Mutations at a nanobody interface with a Budvicia aquatica ANR family regulator

A tyrosine projects from a helix of the target, an ANR family transcriptional regulator from Budvicia aquatica, and offers a binder both an aromatic face and a hydroxyl group. The binder here is a nanobody of 122 residues, numbered sequentially along the chain and not by an antibody scheme. All structures and binding effects are model predictions, and experiments might show otherwise.

Target sequence: MMSQRVLTWSGSNYSELARVAAEKERAHDWVEAITQWEQAAYMAKFPENRAWATARAEACRHRCAQTRRGLT

Starting nanobody: QVQLQESGGGLVQAGGSLRLSCAASGTSVSKNFVGWYRQAPGKEREFVATIFTAGSTNYADSVKGRFTISRDNAKNTVYLQMNSLKPEDTAVYYCAVIEFDVLYSGGRRDYWGQGTQVTVSS

Predicted complex (target, then binder):
């Protein structure tokens, strides 16, 4: 008899979106990171998560702009 | 010009099924946030389902297991398959596309269709 329960979240909630966004950010995939952080912010249920994702998207925008201007 | 055209609404008996379509032009359903929302008379517009750019999906608790969002990138169209319909699902259903500007902070643009009526009779 299995006693361990596996909690399956409905998937595309804030945590999963933020994890994907952070992965793209670490890979310097700035365009995709911005997109993923904005989606996370839009779907966030809690204000602190929305504020965090918004700030990360803005940070990625700055990095994206620096890369395009050659100021890495 | 971004245009969103919903279709597939109608009158259906409880337990029935409908498939809504949102045909987009002037924007890409594969590169932007796309979602379905609904508004019943006298109520606020509420989230129903979304498909994210990476292909994962999210649903309102009230529709999980009954509704499925999908997209056809070649037709630039998003679908909402609605099964096991209840009278509580009666609403105008709206397709929405949200474009996020990757270079300009605050450049978000929200686009909405005109809506399609779904009426579920008991």
């Amino acid at each position: 008899m299995m006693s361990q329960r596996v909690l399956t979240w409905s998937g595309s909630n804030y945590s999963e979106l933020a994890r994907v966004a952070a992965e793209k950010e670490r890979a310097h995939d700035w365009v995709e990171a911005i997109t993923q952080w904005e989606q996370a912010a839009y779907m966030a249920k809690f204000p602190e998560n929305r504020a965090w994702a918004t700030a990360r998207a803005e940070a990625c925008r700055h990095r994206c702009a620096q890369t395009r201007r050659g100021l890495t | 010009q971004v245009q969103l055209q919903e279709s597939g609404g109608g009158l259906v008996q409880a337990g029935g099924s409908l498939r809504l379509s949102c045909a987009a032009s002037g924007t890409s359903v594969s590169k932007n946030f796309v979602g379905w929302y609904r508004q019943a008379p006298g109520k606020e517009r509420e989230f129903v389902a979304t498909i994210f750019t990476a292909g994962s999906t999210n649903y309102a608790d009230s529709v999980k297991g009954r509704f499925t969002i999908s997209r056809d990138n070649a037709k630039n169209t998003v679908y909402l398959q609605m099964n096991s319909l209840k009278p509580e699902d009666t609403a105008v259903y709206y397709c929405a596309v949200i474009e996020f500007d990757v270079l300009y902070s605050g450049g978000r643009r929200d686009y909405w269709g005109q809506g399609t009526q779904v009426t579920v009779s008991s």

The tyrosine is target Tyr42, initially surrounded by binder Phe33, Tyr37, Ile98 and Arg108. Each trial mutates the incumbent, the best design so far.

In trial 1, the variant with serine 105 changed to threonine shows essentially no change in predicted affinity. Either side chain at this CDR3 position hydrogen-bonds to target Glu58, and the added methyl group brings no new contact. The starting design remains the incumbent.

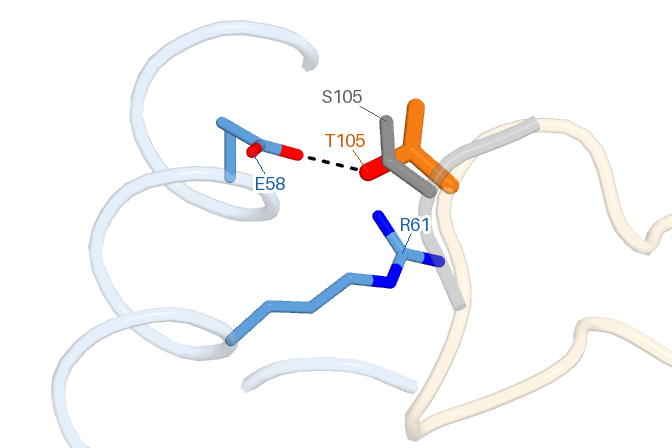
Serine 105 to threonine beside target Glu58 and Arg61, with the old side chain gray, the new one orange and target residues blue. Here and below, any dashes link polar atoms that lie close in one sampled model; some don't hold up in repeat predictions, and the text doesn't count them.

In trial 2, once phenylalanine 100 is changed to methionine, the modelled interaction is weakened. The CDR3 ring rests against target Glu38, whereas the methionine variant cannot be placed reliably. A flexible chain may be a poor substitute for a broad, rigid ring, and Phe100 stays.

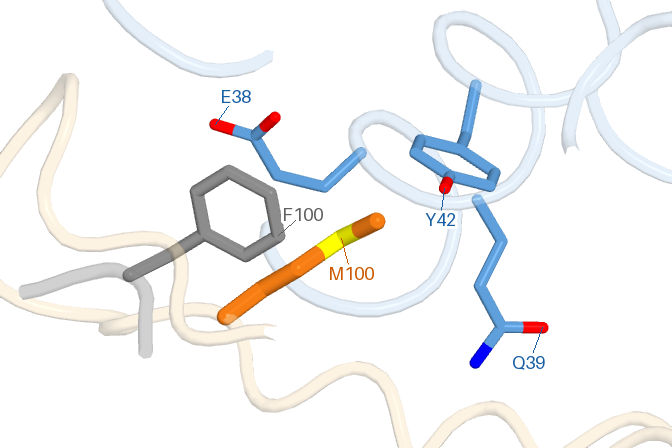
Phenylalanine 100 to methionine, with target Glu38, Gln39 and Tyr42.

Trial 3 changes phenylalanine 100 to lysine, and the predicted effect on binding is unfavorable. Lysine could in principle pair with target Glu38, but again no dependable binding geometry emerges. Both substitutions suggest that the ring's shape matters here, and the incumbent stands.

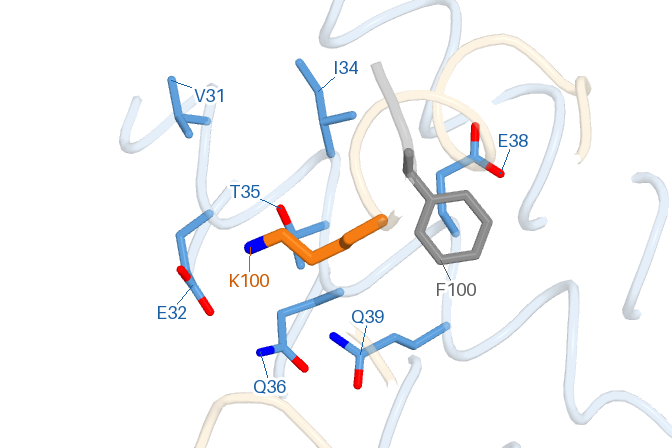
Phenylalanine 100 to lysine, laid onto the earlier design's pose, with target residues including Ile34, Thr35, Glu38 and Gln39.

In trial 4, the phenylalanine 33 to leucine variant gains predicted affinity. In CDR1, phenylalanine lies against target Tyr42 and Met43, while leucine keeps only Tyr42 and the nanobody shifts. The smaller hydrophobic side chain may let the surfaces settle together better, although the contacts alone do not explain the gain. Leu33 is carried forward.

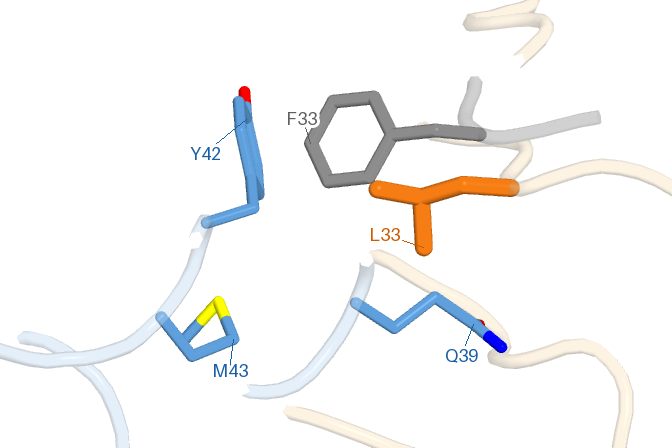
Phenylalanine 33 to leucine, with target Gln39, Tyr42 and Met43.

With tyrosine 104 changed to arginine in trial 5, the computed interaction is about as strong as the incumbent's. The nanobody moves somewhat, but both residues only graze target Arg61, which may be why a positive charge is tolerated at this CDR3 position. Tyr104 is retained.

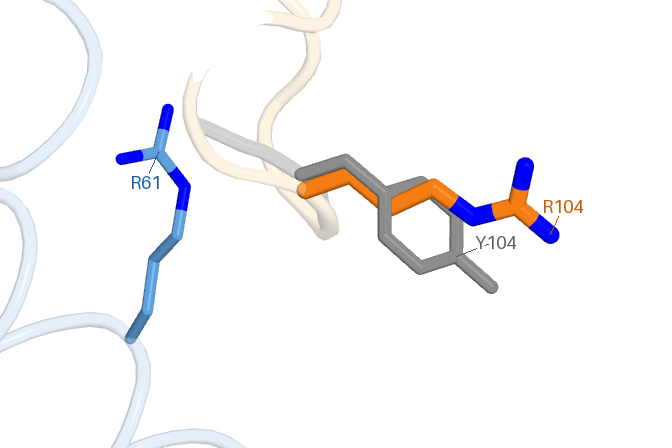
Tyrosine 104 to arginine, with target Arg61.

Trial 6 changes threonine 50 to methionine, with a favorable predicted effect on binding. In the incumbent, this CDR2 threonine has no persistent contact with the target. The longer, nonpolar methionine reaches target Trp9 and Met43, plausibly filling a hydrophobic gap. Binder Asp61 and Lys64 also gain hydrogen bonds to target Ser10. Met50 joins the incumbent.

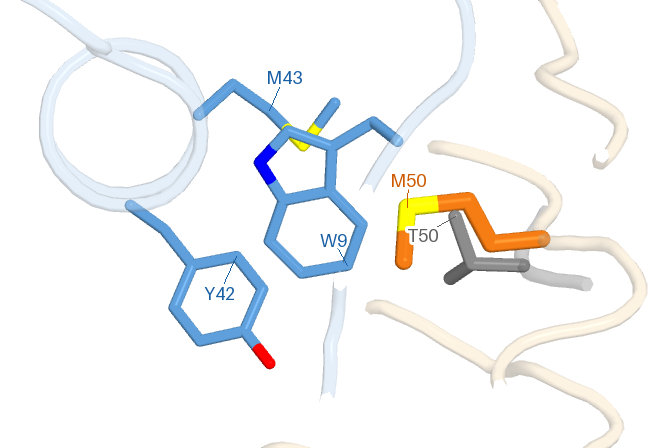
Threonine 50 to methionine, with target Trp9, Tyr42 and Met43.

Trial 7 combines threonine 53 to glutamine, aspartate 101 to serine and serine 105 to threonine, and the variant gains predicted affinity. In CDR2, Thr53 hydrogen-bonds to target Gln36 and Gln39 and rests on Thr35. The longer Gln53 bonds to Glu32, Thr35 and Gln39, rests on Gln36 and preserves a backbone bond to Gln39. An amide, able to both donate and accept hydrogen bonds, suits this polar stretch of helix.

In CDR3, Ser101 keeps the backbone bond to target Arg61, and Thr105 now bonds to Arg61 as well as Glu58. Binder Leu33 picks up a contact with target Gln39 as binder Phe52 gives it up. All three mutations are carried forward, but none can be credited individually; Thr105 alone was neutral in the starting design.

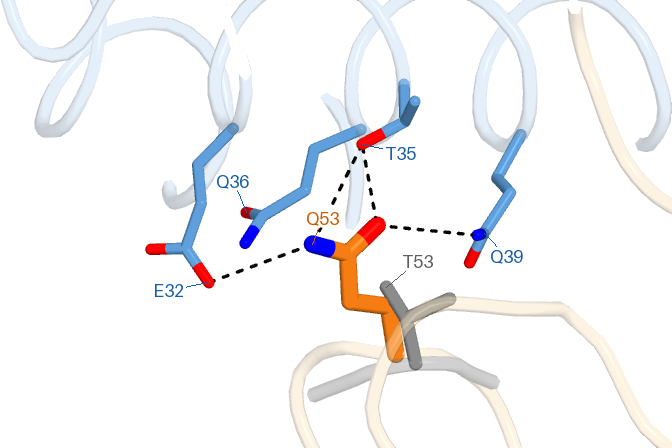
Threonine 53 to glutamine, with target Glu32, Thr35, Gln36 and Gln39.

Once tyrosine 104 becomes tryptophan in trial 8, the modelled interaction is roughly preserved. Tyr104 now makes a backbone hydrogen bond to target Arg61, whereas tryptophan only brushes that residue. The larger ring finds no new partner, and the lost bond appears to cost little. The incumbent is unchanged.

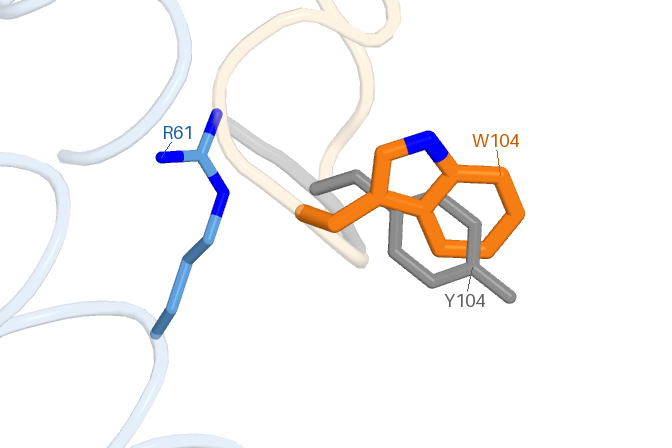
Tyrosine 104 to tryptophan, with target Arg61.

In trial 9, the expected effect of serine 56 to arginine on binding is unfavorable. This CDR2 serine hardly reaches target Glu16 and Leu17. Arginine lies against Glu16 without forming a salt bridge. Meanwhile binder Phe47 loses contact with target Trp9, and target Asn13 loses both its packing with binder Phe52 and its bond to the backbone of binder Thr57. The added bulk seems to disturb its neighbors, and Ser56 stays.

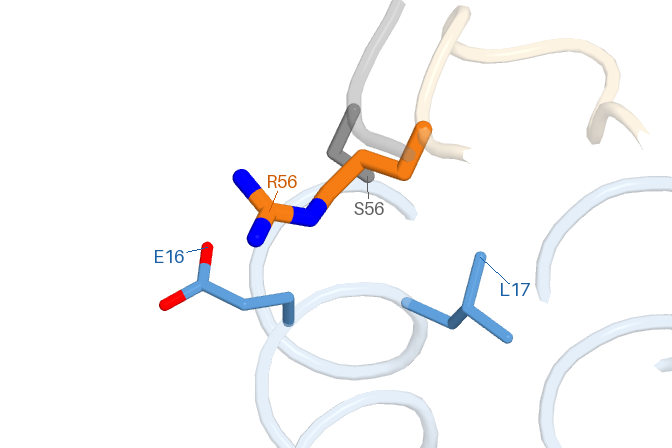
Serine 56 to arginine, with target Glu16 and Leu17.

Trial 10 combines phenylalanine 52 to leucine, asparagine 58 to serine and threonine 105 to aspartate, giving a large loss in predicted affinity. In CDR2, Leu52 still meets target Asn13 and Leu17 but not Met43. Ser58 keeps a hydrogen bond to Asn13 but loses the packing there and the bond to the backbone of target Ser10. Asp105 trades bonds to target Glu58 and Arg61 for a negative charge near Glu38 and Glu58, which is probably repulsive.

The nanobody also shifts. Its Gln53 loses the bond to target Thr35 and the backbone bond to Gln39, and bonds to Gln36 instead of resting on it. New contacts of binder Leu33 with target Met43 and binder Ser56 with target Glu16 evidently do not compensate. The loss cannot be assigned to one mutation, and none is kept.

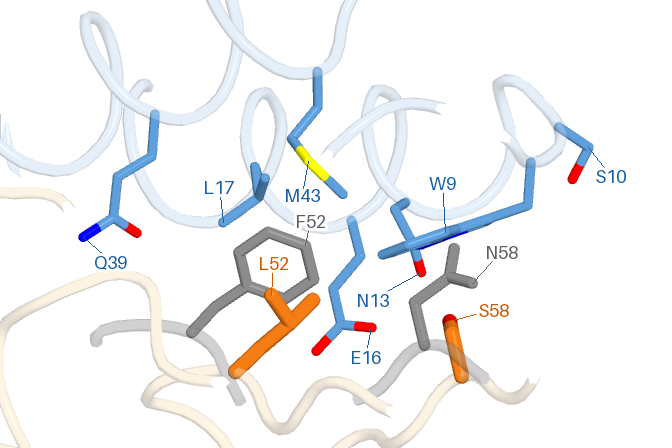
Asparagine 58 to serine and phenylalanine 52 to leucine, with target residues including Ser10, Asn13, Leu17 and Met43.

With tyrosine 59 changed to arginine in trial 11, the predicted interaction stays near that of the incumbent. Either residue at this end of CDR2 makes only glancing contact with target Ser10, so the side chain probably contributes little. Tyr59 remains.

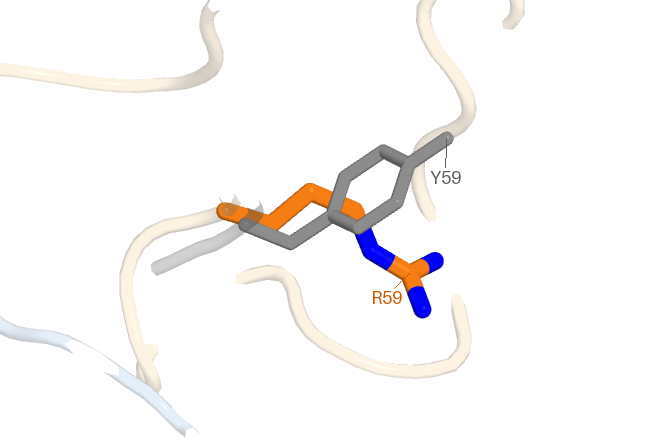
Tyrosine 59 to arginine, with no target residue close enough to be drawn.

Trial 12 changes alanine 54 to arginine, and the computed effect on binding is strongly unfavorable. The CDR2 alanine sits against target Val20. Arginine keeps that contact and forms a salt bridge with target Glu23, but also approaches the like charge of target Lys24. Although binder Ser56 gains a bond to target Glu16, binder Gln53 rearranges as in trial 10, losing its Thr35 bond and its backbone bond to Gln39. Repulsion and disturbance of the loop likely outweigh the salt bridge, and the mutation is dropped.

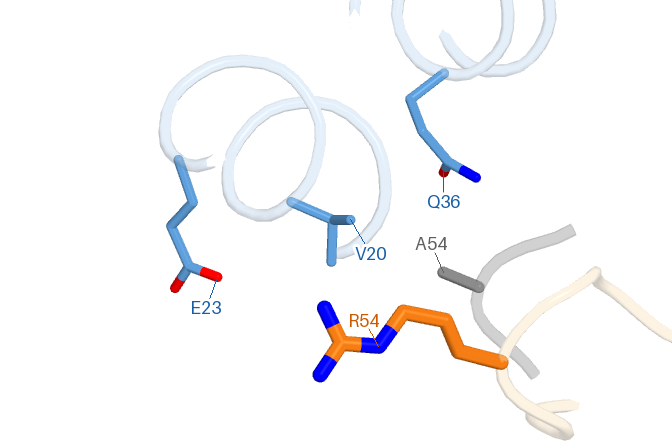
Alanine 54 to arginine, with target Val20, Glu23 and Gln36.

In trial 13, the alanine 54 to proline variant loses predicted affinity. Proline touches target Leu17 in addition to Val20, but binder Gln53 loses a hydrogen bond to target Gln39. Both replacements of Ala54 thus unsettle its neighbor, suggesting that alanine lets the loop hold Gln53 in place. Ala54 is retained.

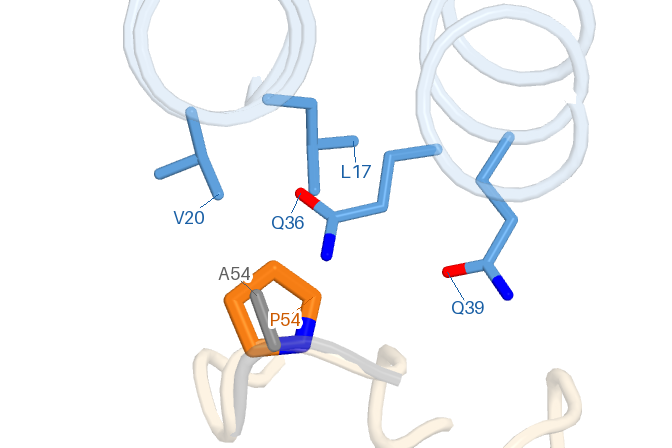
Alanine 54 to proline, with target Leu17, Val20, Gln36 and Gln39.

Once asparagine 58 to leucine, tyrosine 59 to aspartate and valine 102 to proline are made together in trial 14, the modelled interaction is severely undermined. The nanobody docks differently, with Leu58 against target Ile34 and Arg61 instead of Ser10 and Asn13. Asp59 loses the marginal contact with Ser10, and Pro102 in CDR3 loses valine's packing on target Val31 and backbone bond to Arg61. Leucine lacks a polar side chain and proline restricts the backbone, so either could contribute, but the mutations are not separated. The incumbent stands.

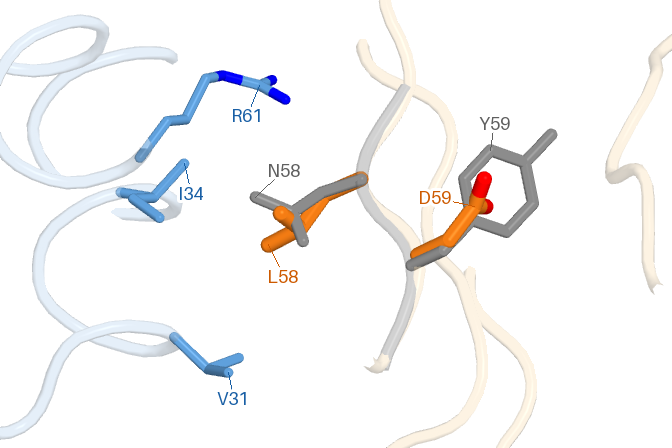
Asparagine 58 to leucine and tyrosine 59 to aspartate, with the old binder laid onto the new pose beside target Val31, Ile34 and Arg61.

In trial 15, threonine 105 to lysine has an essentially null predicted effect on binding. In place of threonine's hydrogen bonds to target Glu58 and Arg61, lysine lies along target Thr54 and Glu58 and bonds to Glu58 through its backbone. The exchange appears about even, and Thr105 stays.

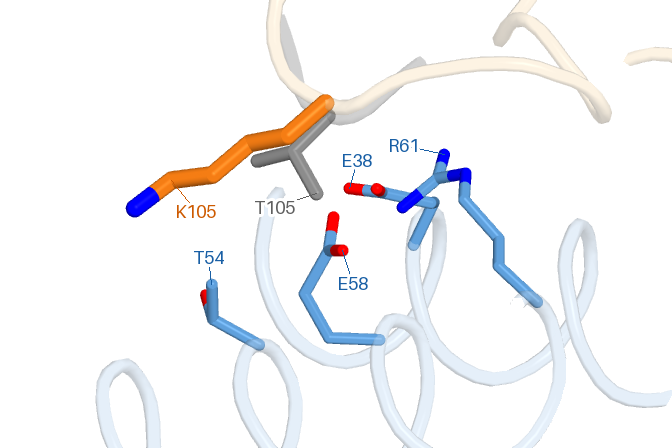
Threonine 105 to lysine, with target Glu38, Thr54, Glu58 and Arg61.

Trial 16 combines leucine 33 to proline, phenylalanine 52 to tryptophan and threonine 105 to phenylalanine, and predicted affinity falls sharply. In the incumbent, these positions respectively engage target Gln39 and Tyr42; Asn13, Leu17 and Met43; and Glu58 and Arg61. The variant has no trustworthy placement, so its contacts cannot explain the result. A constrained backbone, an oversized ring and a missing hydroxyl are all possible causes. None of the mutations is kept.

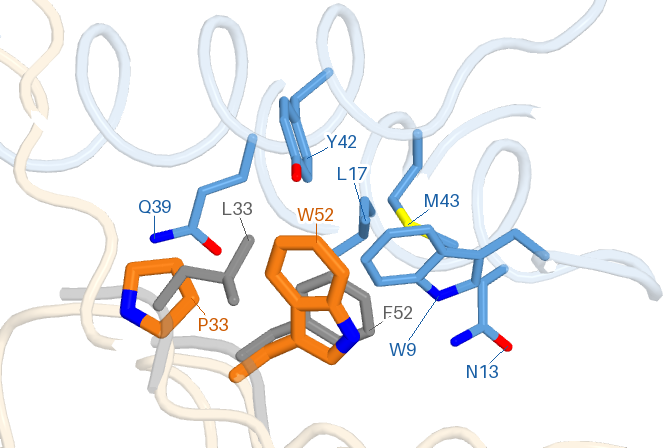
Phenylalanine 52 to tryptophan and leucine 33 to proline, with target Trp9, Asn13, Leu17, Gln39, Tyr42 and Met43.

The best design is the incumbent from trial 7, carrying Leu33, Met50, Gln53, Ser101 and Thr105. It is predicted to bind far better than the starting nanobody, and its interface is modelled with confidence.

Final nanobody: QVQLQESGGGLVQAGGSLRLSCAASGTSVSKNLVGWYRQAPGKEREFVAMIFQAGSTNYADSVKGRFTISRDNAKNTVYLQMNSLKPEDTAVYYCAVIEFSVLYTGGRRDYWGQGTQVTVSS

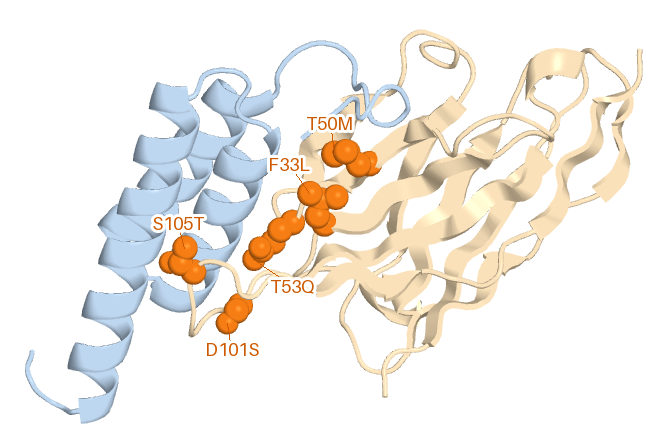
The whole final complex, with the target pale blue, the binder pale orange and side chains that differ from the start as orange spheres.

The predictions favor a binder that covers target Tyr42 and Met43 and their surroundings with well-fitted nonpolar side chains: leucine at 33, methionine at 50 reaching to target Trp9, and an aromatic ring at 100. Binder Phe47, Phe52, Ile98 and Arg108 add to this packing, though none is tested alone. Around it, the models favor neutral hydrogen-bonding groups, with binder Gln53 facing target Glu32, Thr35 and Gln39, and binder Asn58 facing target Ser10 and Asn13; the evidence for both comes from combined mutations. The CDR3 backbone at 101, 102 and 104 holds target Arg61, while binder position 105 accommodates serine, threonine or lysine beside target Glu58.

The predictions disfavor flexible replacements for binder Phe100, arginine or proline at 54, arginine at 56 and, less certainly, a negative charge at 105. The substitutions tried alone at 59 and 104 make little difference. In these models, a new contact, even a salt bridge, does not pay when it comes with disruption of the hydrogen bonds that CDR2 already makes.